The target is the MIP18 family-like domain-containing protein from Nitrospira.

Target sequence: MITKEEVLDALRTVQDPELGQDLVGLDMIRDVQIEGDRVSFTVVLTTPACPLGMEFQERCEEAVRRLPGVRDVGITMSADVGSIDGV

Starting minibinder sequence: PSPRERAMIARDHRLVVRLAIILARRLRNGGARVKDSLLRLASSTLRRSLRRMGMRDLIRRLDDVERNVRGPREIARGLVLIMKEAIERYENQ

In silico complex, binder last:
Amino acid sequence: MITKEEVLDALRTVQDPELGQDLVGLDMIRDVQIEGDRVSFTVVLTTPACPLGMEFQERCEEAVRRLPGVRDVGITMSADVGSIDGV
Amino acid sequence: PSPRERAMIARDHRLVVRLAIILARRLRNGGARVKDSLLRLASSTLRRSLRRMGMRDLIRRLDDVERNVRGPREIARGLVLIMKEAIERYENQ
């Protein structure tokens, strides 16, 4: 019915206004799960206390709700302030 | 530098930090691919930041990575190393 790839395709329409690329291409979408007509996923921000967080959440929800068969969307916002030292 | 120039440098620093975090995440996942569009964005953003800060040695290292390093993950690693040095210098000024 609903597939992860369809969800990711919808989320590719959401762009980061600073970087000019979509959230999927920026590796900011994690843990996509589909349980019947419910879709859930995590949006991982790269800056803590990001003022765009609510805008991303609203745009992601809107994009996924347009998919046929989606009735409920659950979004978790997370901030990855991870170290770059492990490279 | 003028207040306007300092603001542009600060903006570029923020973008370089964000891109370094994104690239480092991909590199920590040993099976993850690194897309060319992300590499191009990271390289162009880093280059602009280095130019504005006058970091000629790091620009030369960036040129060396782009000329001599093959493979998207290896290029990404080279970019992150240069980004780490650029970030450290900015934050220690």
């Amino acid at each position: 019915m609903i597939t992860k790839e369809e969800v990711l395709d919808a989320l590719r329409t959401v762009q980061d206004p600073e970087l000019g690329q979509d959230l999927v291409g920026l590796d900011m979408i994690r843990d996509v799960q589909i349980e019947g007509d419910r879709v859930s996923f995590t949006v991982v921000l790269t800056t803590p206390a990001c003022p765009l967080g609510m805008e991303f959440q609203e745009r992601c929800e809107e994009a996924v709700r347009r998919l046929p068969g989606v009735r409920d969307v659950g979004i978790t916002m997370s901030a990855d302030v991870g170290s770059i030292d492990g490279v | 530098p003028s207040p306007r120039e300092r603001a542009m440098i600060a903006r570029d620093h923020r973008l370089v930090v964000r891109l370094a975090i994104i690239l480092a995440r991909r590199l920590r996942n040993g099976g993850a691919r690194v897309k060319d569009s992300l590499l191009r964005l990271a390289s162009s953003t880093l280059r602009r930041s280095l130019r504005r800060m006058g970091m000629r040695d790091l620009i030369r290292r960036l040129d060396d990575v782009e000329r001599n390093v093959r493979g998207p993950r290896e290029i990404a690693r080279g970019l992150v190393l240069i980004m780490k040095e650029a970030i450290e210098r900015y934050e220690n000024q």

All structures and binding effects described here are computed, and none has been measured.

The first variant carries A24L, in helix 1 of the binder, where the alanine rests against target I84. The predicted effect is neutral, so the starting design remains the baseline. Leucine also reaches target V87, and helix 4 gains contacts nearby, but binder A20 loses hold of target I84. These changes may offset one another.

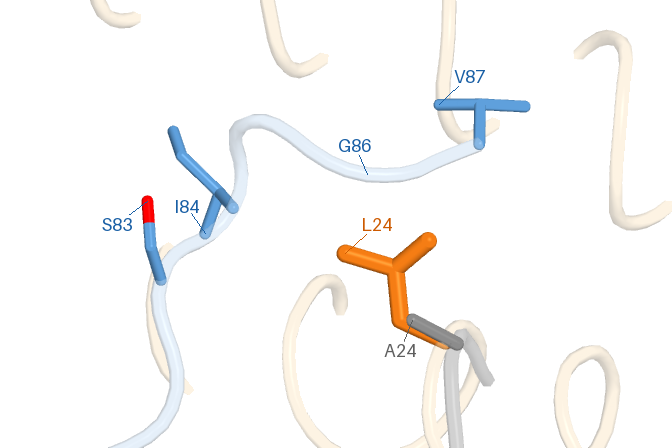
A24L beside target I84 and V87, with the old side chain gray, the new one orange and target residues blue. Throughout, dashed lines are the polar contacts of just the one model drawn; the discussion ignores those that don't recur across predictions.

I22D puts a charge on helix 1, where isoleucine lies against target T46. This variant is a far poorer predicted binder. The complex cannot be modelled reliably, so its contacts are unknown, but burying a carboxylate in place of a hydrocarbon would probably be costly.

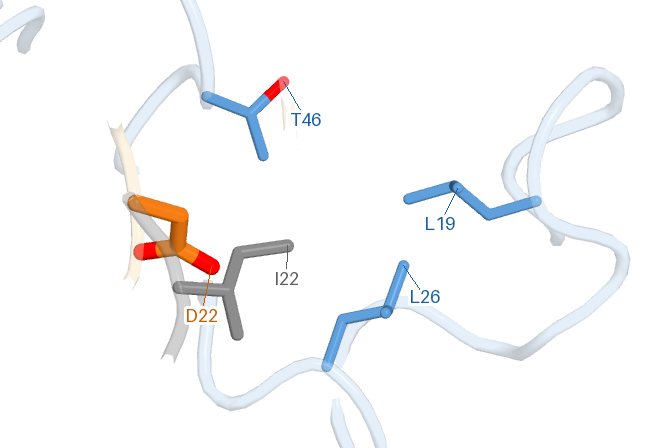
I22D with target L19, L26 and T46.

R14K and R25K exchange two helix 1 arginines for lysines. R14 forms a salt bridge with target E18, while R25 forms one with target D80 and touches V44 and R30. The pair scores below the baseline. Both salt bridges survive, but K25 no longer packs against V44 or R30. Arginine's reach and flat end may matter beyond its charge, though neither mutation is isolated.

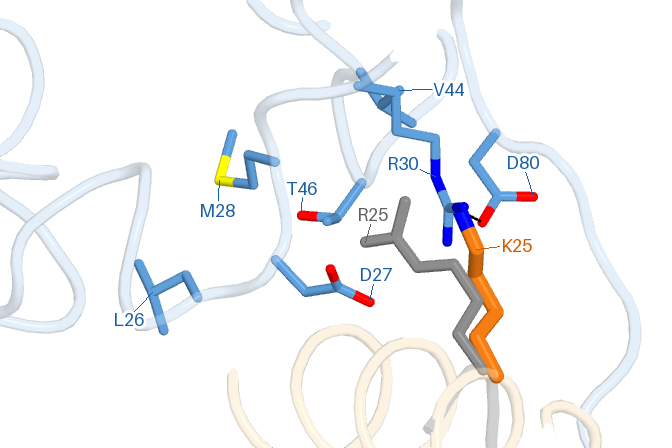
R25K with target R30, V44 and D80.

The next variant combines R18K and K84D. In helix 1, R18 pairs with target D16 and E18, contacts L19 and hydrogen-bonds to T46; in helix 4, K84 leans on target I84. The combination is predicted to bind worse. K18 keeps the salt bridges but loses the hydrogen bond, and the short D84 only grazes I84. Either loss could be responsible.

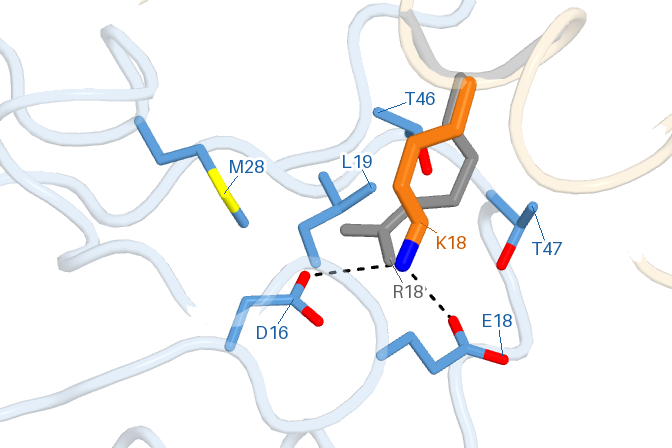
R18K with target D16, E18, L19 and T46.

L15F places an aromatic ring on helix 1, where leucine touches target E18 and L19. It scores about level with the baseline. Phenylalanine meets the same two residues, so its extra bulk appears to add little.

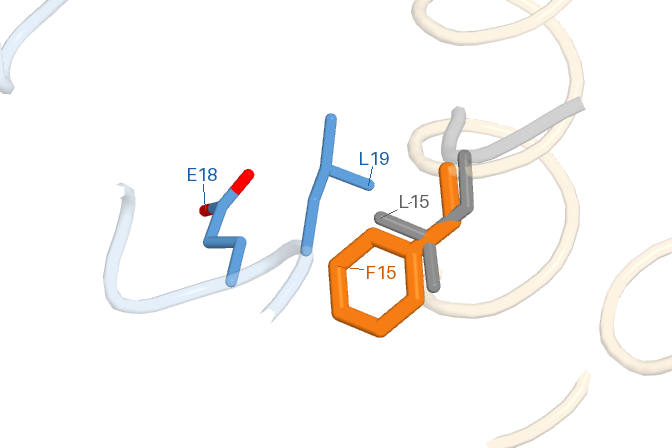
L15F with target E18 and L19.

In helix 4, R77L replaces an arginine that lies against target V87. The mutation is predicted to be neutral. Leucine preserves the contact, which suggests that V87 uses the side chain's carbon atoms and has no need of its charge.

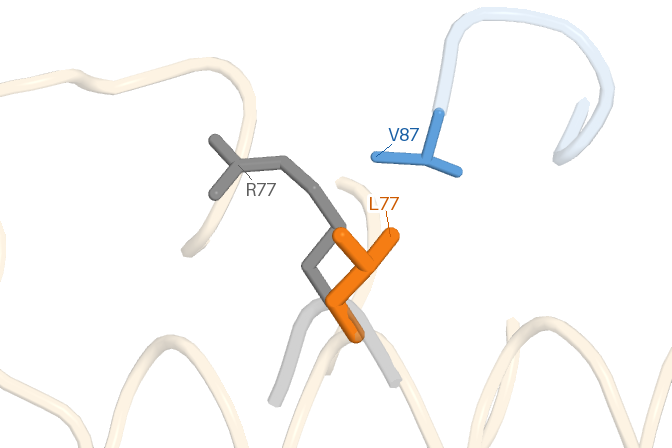
R77L with target V87.

L15I changes the branching of the binder leucine that meets target E18 and L19. Predicted binding is essentially unchanged. Isoleucine keeps both contacts, so this site seems indifferent to the exact hydrophobic shape.

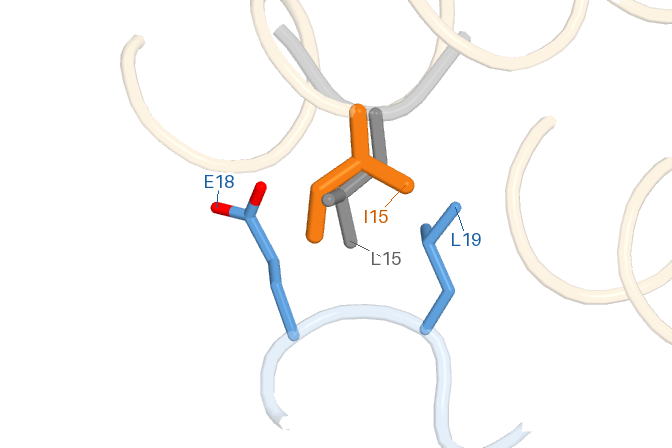
L15I with target E18 and L19.

I22V and K84L alter the binder residues that rest on target T46 and I84, respectively. Together they are predicted to be deleterious. The smaller V22 merely brushes target L26 and T46, while L84 still packs against I84. Looser packing at position 22 is a plausible cause, but K84L may contribute too.

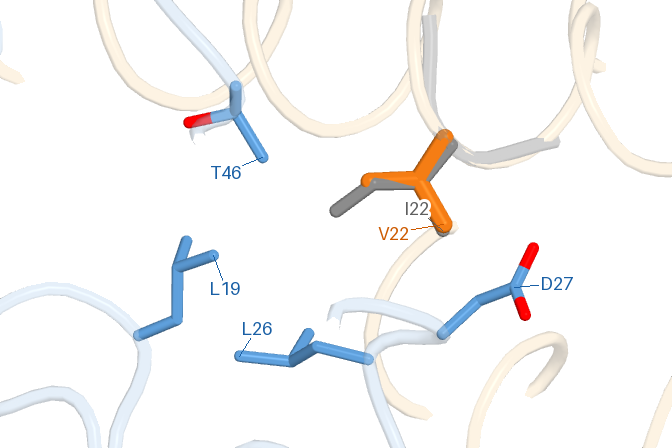
I22V with target L26 and T46.

L15Q makes the binder side chain beside target E18 and L19 polar. This variant is a better predicted binder and becomes the baseline. Glutamine keeps both contacts, and binder S37 in helix 2 gains a hydrogen bond to target Q21. Since the hydrophobic replacements made no difference, an amide may simply be a better neighbor for the charged E18.

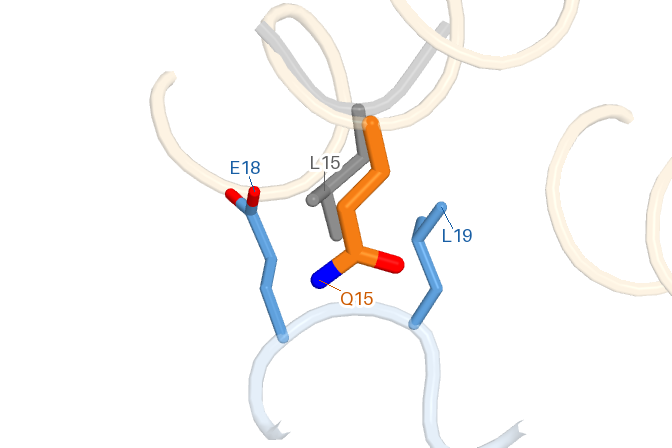
L15Q with target E18 and L19.

On this background come I22M and K84Y. I22 now contacts target L26 and T46, while K84 touches target I84 and forms a salt bridge with D85. The variant scores below the baseline. Methionine keeps T46 but trades L26 for target L19 and M28, and tyrosine keeps I84 without the salt bridge. Both the altered fit and the lost charge could matter.

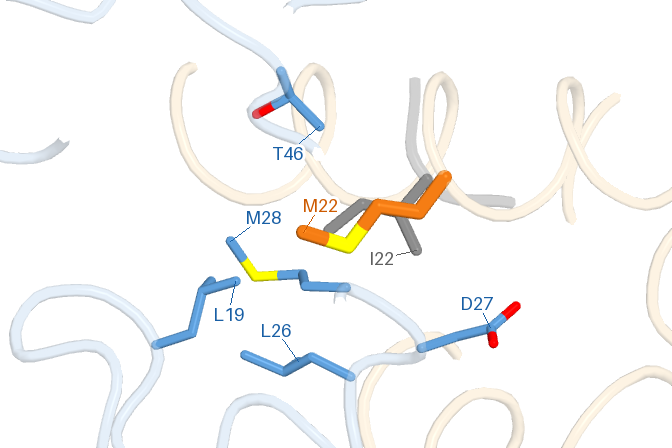
I22M with target L19, L26, M28 and T46.

R25N shortens a binder arginine that, in this baseline, pairs with target D80, hydrogen-bonds to the backbone of D27 and sits near the like-charged R30. The predicted effect is negative. Asparagine makes only faint contact with target D80 and G82. Any relief from repulsion by R30 is apparently outweighed by the lost bonds.

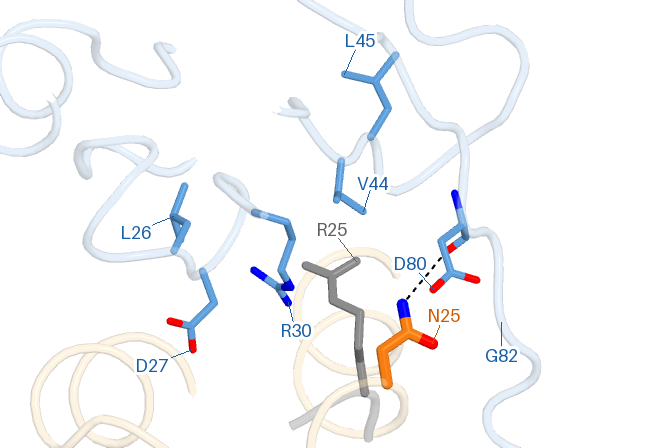
R25N with target D27, R30, D80 and G82.

R25S puts a small hydroxyl side chain in place of the same arginine, the partner of target D27 and D80. It is predicted to bind worse than the baseline. Serine does hydrogen-bond to D80, but that seems a poor substitute for a long, charged group that engages two parts of the target.

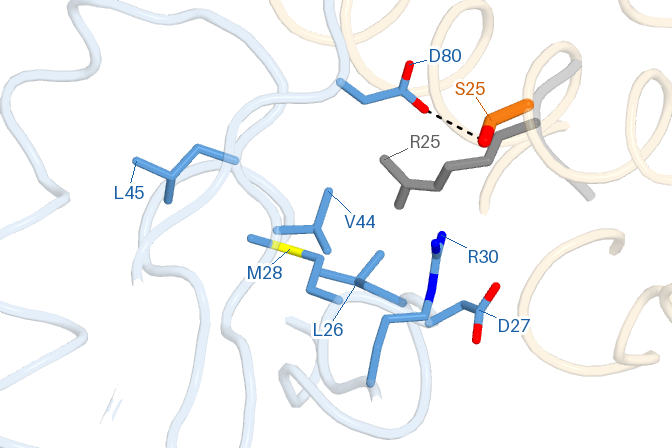
R25S with target D27, R30 and D80.

One step along helix 1, R26L replaces an arginine that forms a salt bridge with target D27. The mutation is predicted to be beneficial and joins L15Q in the baseline. Leucine packs against D27 instead. The contacts alone do not explain the gain, although an exposed salt bridge is often worth little, and removing the charge may leave D27 freer to pair with binder R25.

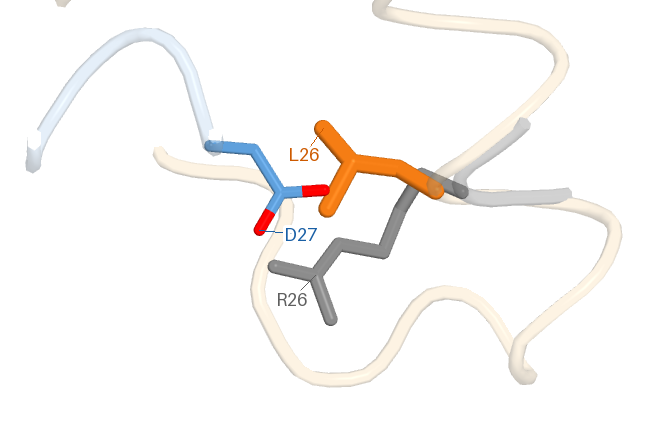
R26L with target D27.

L19M and R25Q are tried together. Binder L19 touches the target's own L19, and R25 now holds target D27 through both a salt bridge and a backbone hydrogen bond. The variant scores far below the baseline. Methionine maintains its contact, but glutamine loses D27 and scarcely reaches target R30 and G82. Binder R28 and S37 also lose bonds to the target. Earlier results make R25Q the likelier cause, though this pair cannot establish that.

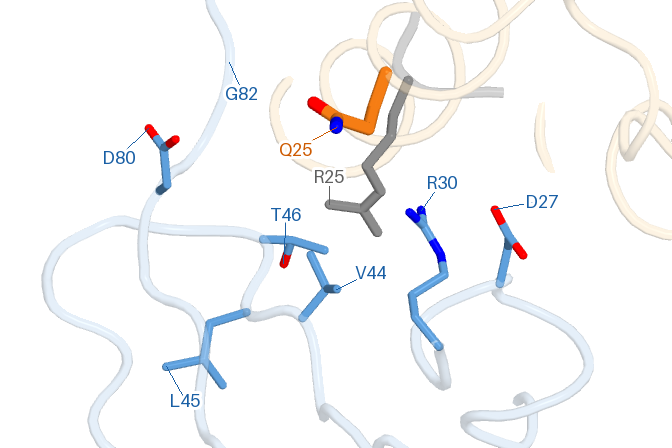
R25Q with target D27, R30 and G82.

R25P sets a proline in helix 1, in place of the arginine bonded to target D27. It is a much poorer predicted binder. Proline makes no lasting contact with the target, and binder R28 loses its salt bridge to target D80. Lacking a backbone amide hydrogen, proline may also distort the helix.

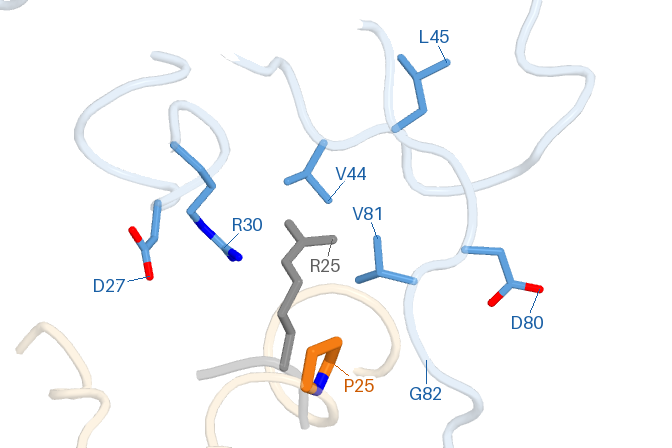
R25P with target D27, R30 and D80.

Another variant joins R28H, in helix 1, with M55R, in a loop. R28 pairs with target D80, whereas M55 has no persistent target contact. The predicted effect is positive, and both mutations enter the baseline. Neither new residue touches the target consistently. Binder R25 gives up its salt bridge with target D27 and gains a hydrogen bond to the backbone of L45. That rearrangement may help, but the cause is unclear and neither mutation can be credited alone.

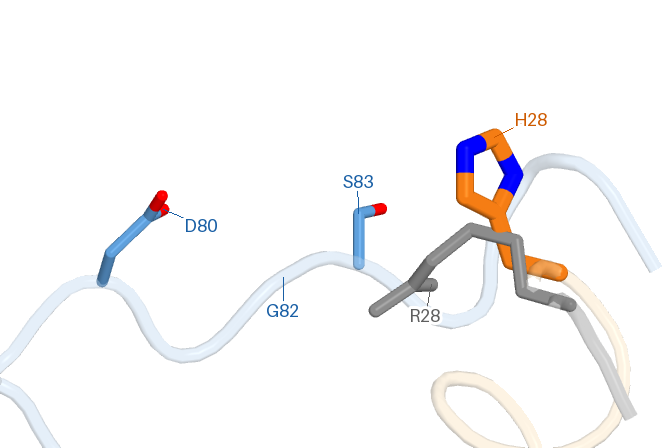
R28H with target D80, G82 and S83.

K84L is now tried by itself, replacing a binder lysine that packs against target I84 and hydrogen-bonds to its backbone. It is predicted to bind far worse. Leucine keeps the packing but cannot make that bond, and binder R25 loses its bond to target L45. Lysine's long stem and charged tip seem to serve together here, which would also fit the results with aspartate and tyrosine.

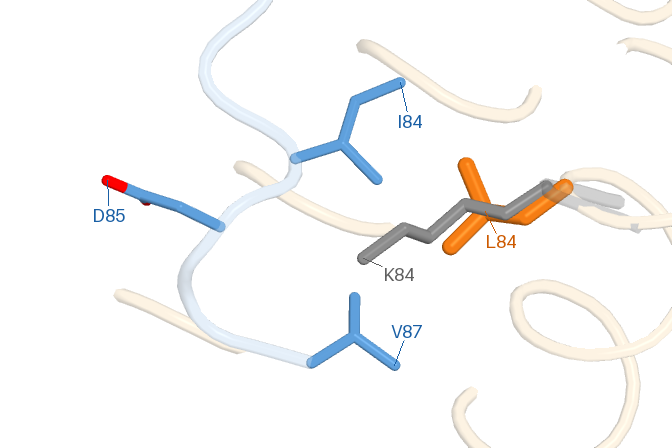
K84L with target I84, D85 and V87.

L19D and L41A remove two binder leucines, which contact target L19 from helix 1 and target Q21 from helix 2, respectively. The pair is predicted to be strongly deleterious. Aspartate hardly touches target L19, A41 meets that residue instead of Q21, and binder R14 loses its salt bridge with target E18. A charge beside a hydrophobic residue and a smaller side chain could each unsettle this region.

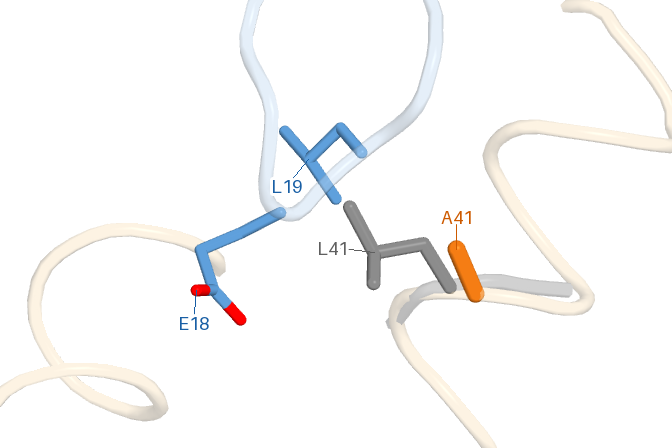
L41A with target E18 and L19, the old binder superimposed on the new pose.

The best design overall carries L15Q, R26L, R28H and M55R. It is a far better predicted binder than the starting design, and its interface is modelled with confidence.

Final sequence: PSPRERAMIARDHRQVVRLAIILARLLHNGGARVKDSLLRLASSTLRRSLRRMGRRDLIRRLDDVERNVRGPREIARGLVLIMKEAIERYENQ

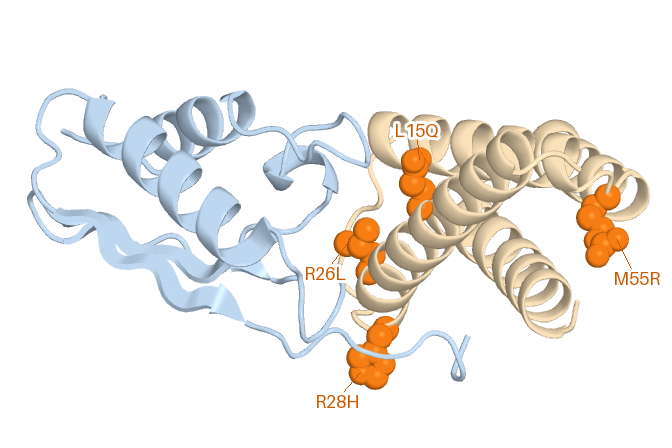
The final complex, with the target pale blue, the binder pale orange and side chains that differ from the start as orange spheres.

The predictions favor a binder whose first helix carries most of the interface. They support arginines at binder positions 14 and 18, facing the target's acidic D16 and E18, with R18 also bonding to T46. The target's L19, L26 and T46 suit hydrophobic partners, namely binder L19 and I22. Binder position 25 favors arginine, which finally reaches target V44 and the L45 backbone; every variant replacing it scores lower. Binder position 84 favors lysine, which both packs against and hydrogen-bonds to target I84, while binder S37 and L41 engage target Q21.

Glutamine is preferred at binder position 15 and leucine at 26, while H28 and R55 are supported only as a pair. Positions 24 and 77 accept leucine without predicted gain. The changes to avoid are acidic residues on the hydrophobic contacts, a shorter side chain or proline at position 25, and loss of the lysine at 84.